The target is a DNA circulation N-terminal domain-containing protein from Bacillota.

Target sequence: MDKLKYKTFVWPHNPTVYKEEYLREPQYYKGDDGEYYFDAMGDEKLTITGTGAFFGDDAFTQFKKLAKLFQETTPGNLEHPVWGIRYCYLTGLEMTQEPKDNYVSYRFTFTGAQTNGVVPR

Starting minibinder: QVTLIFPRLKDGLIIPSMRVDGDDDDESEEEKKRRKKIAKEHYEFAIEFLEEQRKKNGNSSSILLSAKKSMKKQYKEALSQ

Computed backbone of the complex, before any changes:
């Protein structure tokens, strides 16, 4: 597969910018002695951002398919042809359309849903 | 240009917002007509989007009703330029 895919949506052209950010926030807990201890193994957050465009007469229709997925509150597989599969929520979405252009520009944000940093307790 | 964003609130509701930045001084009459058509398409989709959320979250959400009124105002502003 040479196309980015999220759930049922397949990008007709891959985003021109695709960025994965892995951030681990420090975790602190209060010990029995009342002091705070640093835990470097705290929650790990994956944020994936991308930008690109849909082209042609159906450009807005393509964006609407993606926006319908944004309403879903469930995670799904984000399948990247090079970076592999990430289990993610679609958490941000923006589009811009210029009157003089025949395309829709978009920006998306995915947030990782893997349990590596989200396991309860 | 016509921008449509989808902010997500803490309770999971998504409140679309349409912004029309119409300070393009070289806009032709044909481009102006296209901008209004684009704004109409975005408006219609945003209303559908809010209705789908209302059905999922219950009919009594005053936030979603207010969001529909705000979207209508944004659309009317886009038409008046």
């Amino acid at each position: 597969m040479d196309k980015l895919k999220y759930k049922t949506f397949v990008w007709p052209h891959n985003p021109t910018v695709y960025k994965e950010e892995y951030l681990r926030e420090p975790q602190y807990y209060k010990g029995d002695d009342g002091e705070y201890y640093f835990d470097a193994m705290g929650d790990e957050k994956l944020t994936i951002t991308g930008t690109g465009a849909f082209f042609g007469d159906d450009a807005f229709t393509q964006f609407k398919k993606l926006a319908k997925l944004f309403q879903e509150t469930t995670p799904g597989n984000l399948e990247h042809p090079v970076w592999g599969i990430r289990y993610c929520y679609l958490t941000g979405l923006e589009m811009t359309q210029e009157p003089k252009d025949n395309y829709v520009s978009y920006r998306f944000t995915f947030t990782g849903a893997q349990t590596n940093g989200v396991v309860p307790r | 240009q016509v921008t449509l964003i989808f902010p997500r609130l803490k309770d999971g509701l998504i409140i679309p917002s349409m912004r029309v930045d119409g300070d393009d001084d070289d806009e032709s009459e044909e481009e102006k007509k296209r901008r209004k058509k684009i704004a109409k398409e975005h408006y219609e989709f945003a209303i559908e989007f809010l209705e789908e959320q209302r059905k999922k979250n219950g009919n009594s959400s005053s936030i979603l009703l207010s969001a529909k009124k705000s979207m209508k105002k944004q659309y009317k502003e886009a038409l008046s330029q």

All structures and outcomes here are computational predictions, assessed where the two proteins meet, rather than measurements.

The first step makes two substitutions in the binder's first helix, F45W and F49D, and is expected to reduce affinity. Originally, F45 rests against the target's F60, K64 and A67, and F49 against its A67 and Q71. The variant cannot be placed reliably, so its contacts are unknown. Tryptophan may be too bulky, or aspartate too polar for this partly greasy surface.

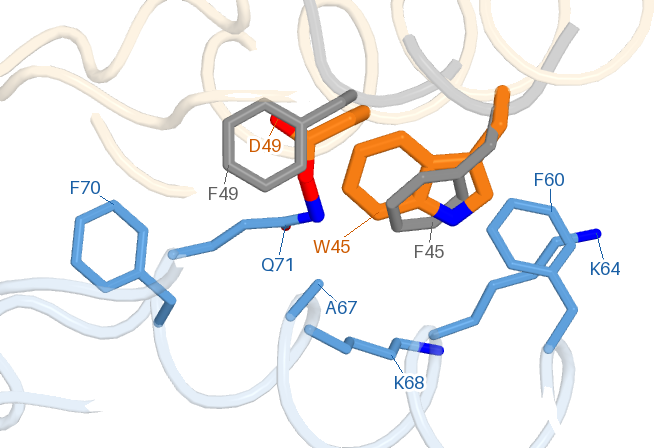
F45W and F49D near target F60, K64, A67 and Q71, with old side chains in gray, new ones in orange and target residues in blue. The close-ups each come from a single predicted structure, whose polar contacts are dashed; the text counts only contacts that most of the models share.

Next come V2I in the binder's first strand, F6L in the following loop and R35I in the helix, which together leave predicted affinity about the same. I2 keeps the backbone hydrogen bond to target Q97, and I35 still touches target P99. L6 loses the target's F63 but keeps its F70 and L93, adding a backbone bond to the latter. The starting design stays.

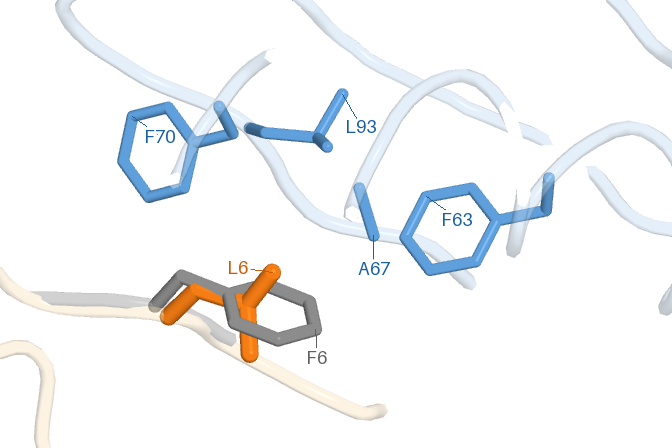
F6L among target F63, A67, F70 and L93.

Pairing L4P in the strand with R34F in the helix is expected to give a far weaker binder. L4 had bonded backbone to backbone with target M95, and R34 to the backbone of target P99. No dependable structure emerges, but chemistry suggests two problems: proline lacks the backbone NH used in strand pairing, and phenylalanine's ring cannot replace arginine's hydrogen bond.

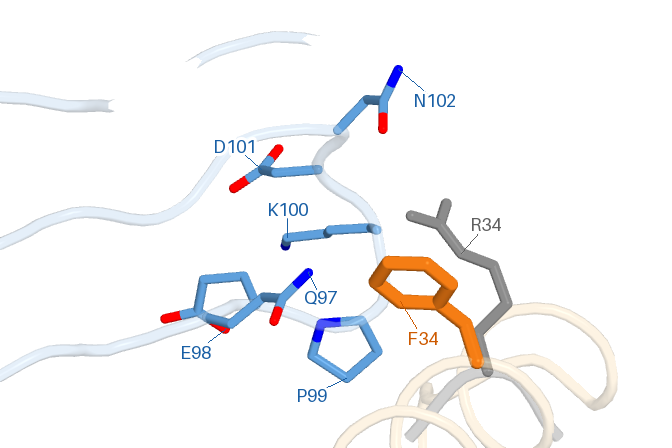
R34F, laid onto the earlier design's pose, beside target residues Q97 to N102.

L4I, R8K and E27I together are expected to reduce affinity. Besides L4's contact with target M95, this puts at risk the bonds from the binder's loop residue R8 to the backbone of target F70 and L90. Binder E27, also in a loop, had no steady contact. The variant's placement is uncertain, leaving the cause open.

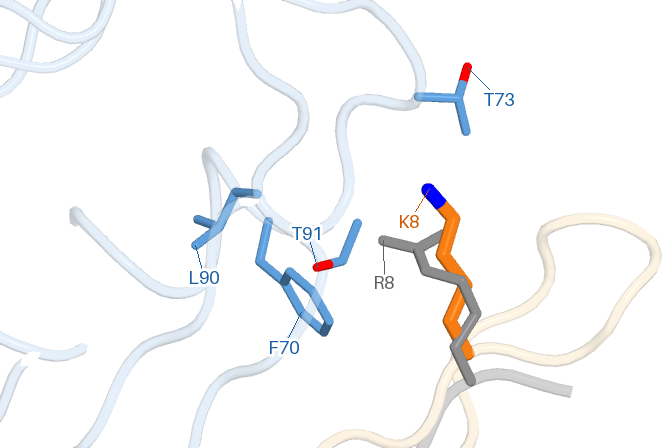
R8K near target F70, T73, L90 and T91.

With Q1G in the strand and E31M and Q53E in the helix, the design is expected to be a stronger binder. G1 trades packing against target T96 and E98 for a backbone hydrogen bond to E98. M31 touches the target's P99 as well as K100, plausibly because a nonpolar chain suits the proline ring. Position 53, previously unengaged, now bonds to target Q71, although binder E52 loses its salt bridge to target K68. Any of the three could contribute, and all carry forward.

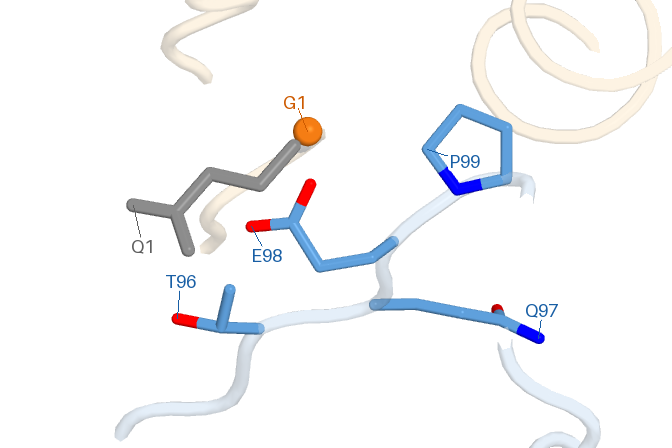
Q1G beside target T96, Q97, E98 and P99.

On that background, the helix substitutions M31V and H42L are expected to enhance affinity. V31 keeps the contacts with target P99 and K100 using a smaller, less flexible side chain. L42 gives up histidine's hydrogen bond to target Q97 but stays against the target's F60 and M95, whose nonpolar surfaces may suit leucine. This becomes the best design so far.

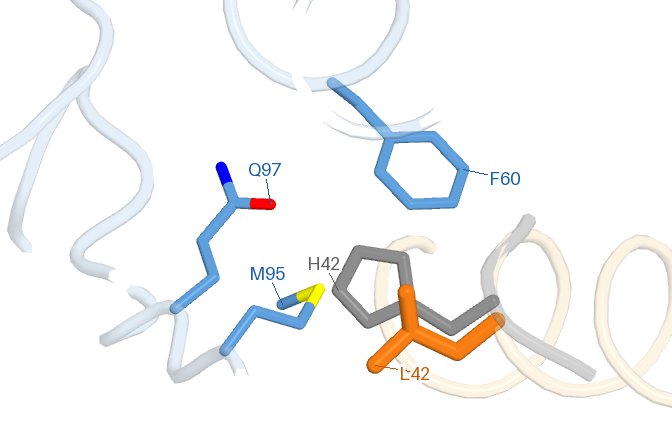
H42L with target F60, M95 and Q97.

Shortening two helix side chains, through E41D and E52A, is expected to make a weaker binder. D41 settles against target F60, which E41 only grazed, while A52 nearly loses touch with target Q71. The lost packing may outweigh the gain.

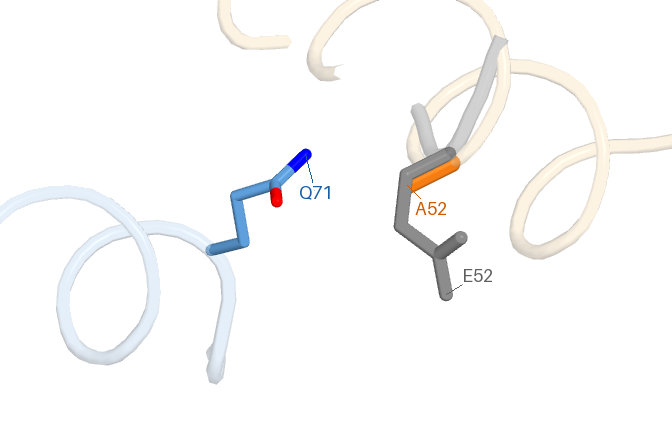
E52A next to target Q71.

The next step, E41M with L42Q, is expected to enhance affinity. M41 lies against target F60, a reasonable match between a flexible nonpolar chain and an aromatic ring. Q42 leaves that ring, keeps touching target M95 and restores the hydrogen bond to target Q97. The two neighbors may be dividing the nonpolar and polar work, and both join the best design so far.

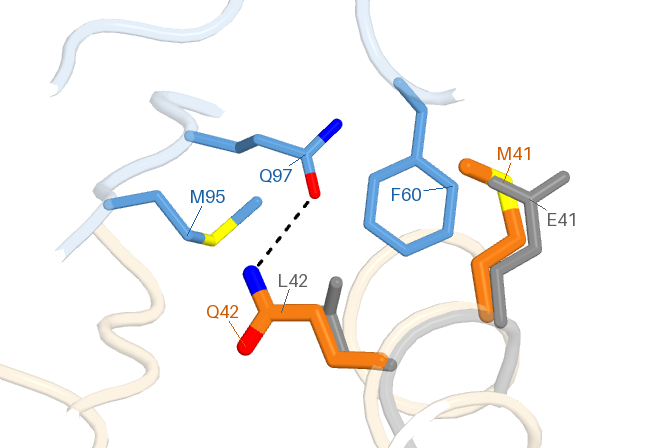
L42Q and E41M facing target F60, M95 and Q97.

Combining I14V in a loop with R34I and M41D in the helix is expected to reduce affinity. I34 still touches target P99 but loses arginine's bonds to the backbone of target P99 and D101. D41 sets a charge against target F60, V14 stays on target F70, and binder Q42 loses its bond to target Q97. The missing hydrogen bonds are one plausible cause.

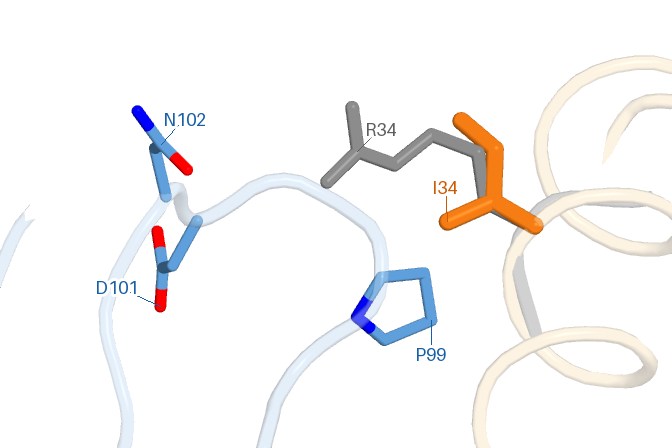
R34I by target P99, D101 and N102.

L4F and E52I are expected to yield a much weaker binder. Both positions keep their target partners, M95 and Q71 respectively. Along the strand, however, binder T3 loses its bond to target T96, and binder I5 no longer touches target E94. The large ring at position 4 may be disturbing its neighbors.

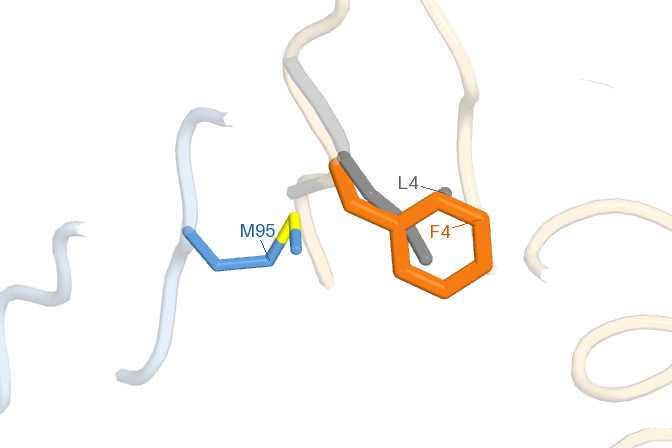
L4F against target M95.

I14V returns, now with the loop substitution D26N, and the pair is expected to reduce affinity. V14 touches target F70 as isoleucine did, and position 26 has no lasting contact either way. Valine may cover the ring less fully, but the contacts offer no clear explanation.

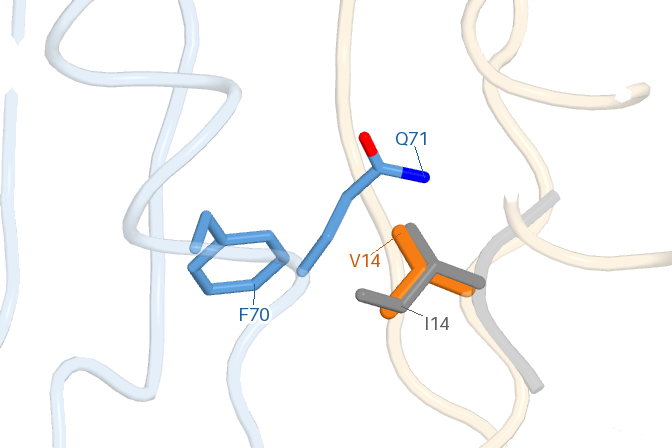
I14V near target F70 and Q71.

After F6A, R35K and E53Q, the design is expected to be a far weaker binder. A6 retains its backbone bond to target L93 and its contact with target F70, but no longer packs against the target's F63 and L93. K35 remains on target P99, while Q53 loses the hydrogen bond to target Q71. Removing a ring from a hydrophobic cluster is a likely cost, though this step does not isolate it.

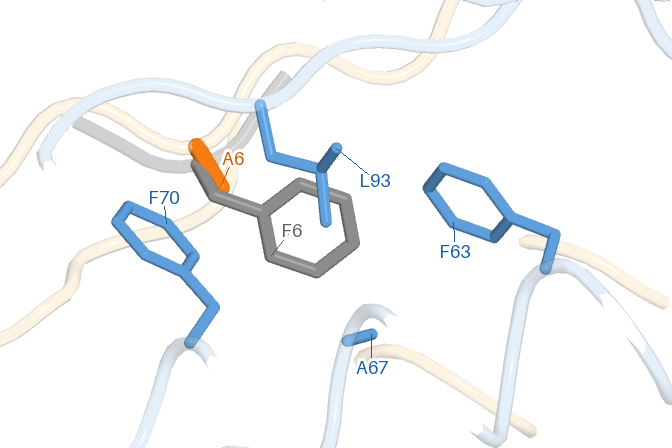
F6A among target F63, A67, F70 and L93.

T3S in the strand and P7T in the adjoining loop are expected to leave affinity essentially unchanged. Serine keeps a hydroxyl group and the bond to target T96, and position 7 stays unengaged. Elsewhere, binder Q42 swaps its bond to target Q97 for contact with target F60, and binder R8 bonds to target L90. Neither substitution is kept.

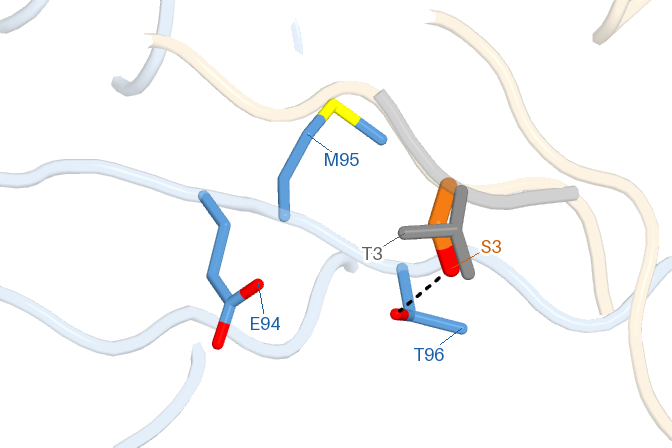
T3S alongside target E94, M95 and T96.

When T3S comes with F49M instead, the step is expected to reduce affinity sharply. S3 still bonds to target T96, and M49 preserves the contacts with target A67 and Q71, so no lost partner accounts for the drop. Since T3S was tolerated in the previous step, suspicion falls on replacing a flat, rigid ring with a flexible chain.

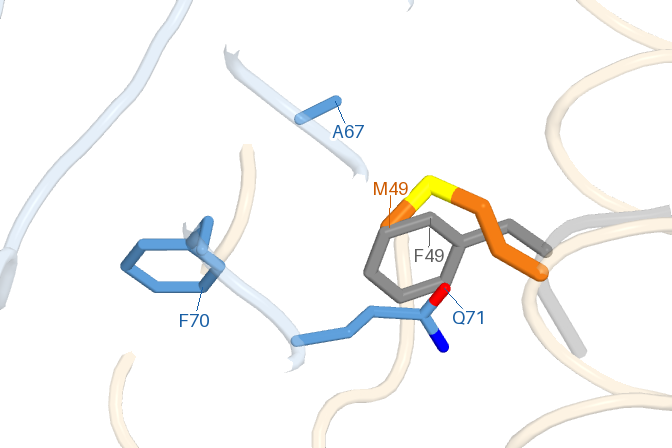
F49M with target A67, F70 and Q71.

Two strand substitutions, G1R and L4M, are expected to give a weaker binder. R1 replaces glycine's backbone bond to target E98 with a salt bridge and packs against the target's T96 and E98, while M4 keeps leucine's contacts with target M95. These contacts look favorable and do not explain the result.

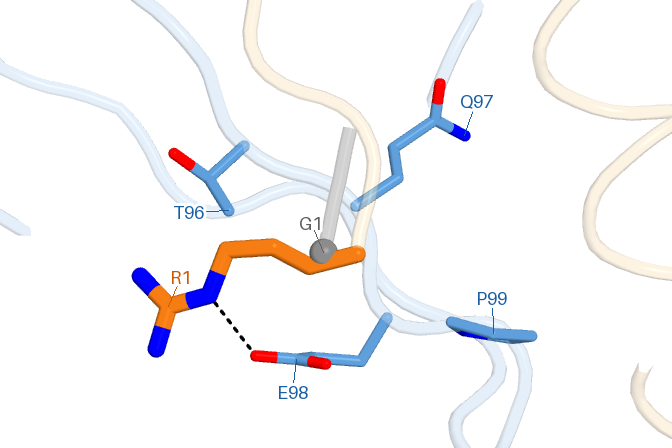
G1R beside target T96, Q97, E98 and P99.

Putting M41E together with F49M is expected to reduce affinity. E41 still meets target F60, but brings a charge to a nonpolar ring. M49 holds on to target Q71 and this time loses target A67. Either substitution could be responsible.

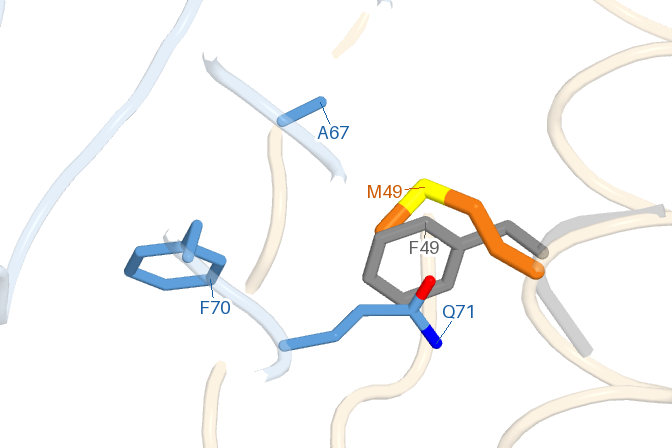
F49M near target A67, F70 and Q71.

The best design overall is therefore the one reached with E41M and L42Q. It differs from the start by Q1G, E31V, E41M, H42Q and Q53E, has a confidently predicted interface, and is expected to be a far stronger binder than the starting design.

Final sequence: GVTLIFPRLKDGLIIPSMRVDGDDDDESEEVKKRRKKIAKMQYEFAIEFLEEERKKNGNSSSILLSAKKSMKKQYKEALSQ

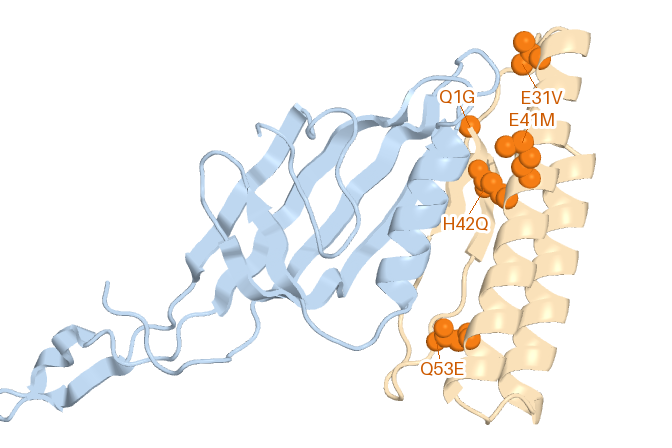
The whole final complex, with the target in pale blue, the binder in pale orange and side chains that differ from the start as orange spheres.

For this target, the predictions favor a binder whose first residues pair with the target backbone from L93 to Q97. Glycine works at binder position 1, a small hydroxyl side chain at 3 and leucine at 4. Every variant replacing that leucine fared worse, though always alongside other substitutions.

They also favor nonpolar cover for the target's helix: binder F6 against target F63 and F70, I14 against target F70, M41 and F45 against target F60, and F49 against target A67 and Q71. At the target's P99 loop, the favored combination is a nonpolar binder residue at 31 and an arginine at 34 that reaches the backbone. Binder Q42 and E53 add hydrogen bonds to target Q97 and Q71, although the former bond appears dispensable. The predictions argue against proline or a bulky ring in the middle of the binder's strand, alanine at 6, a shorter side chain at 14, an acid at 41, and giving up R34 or the ring at 49.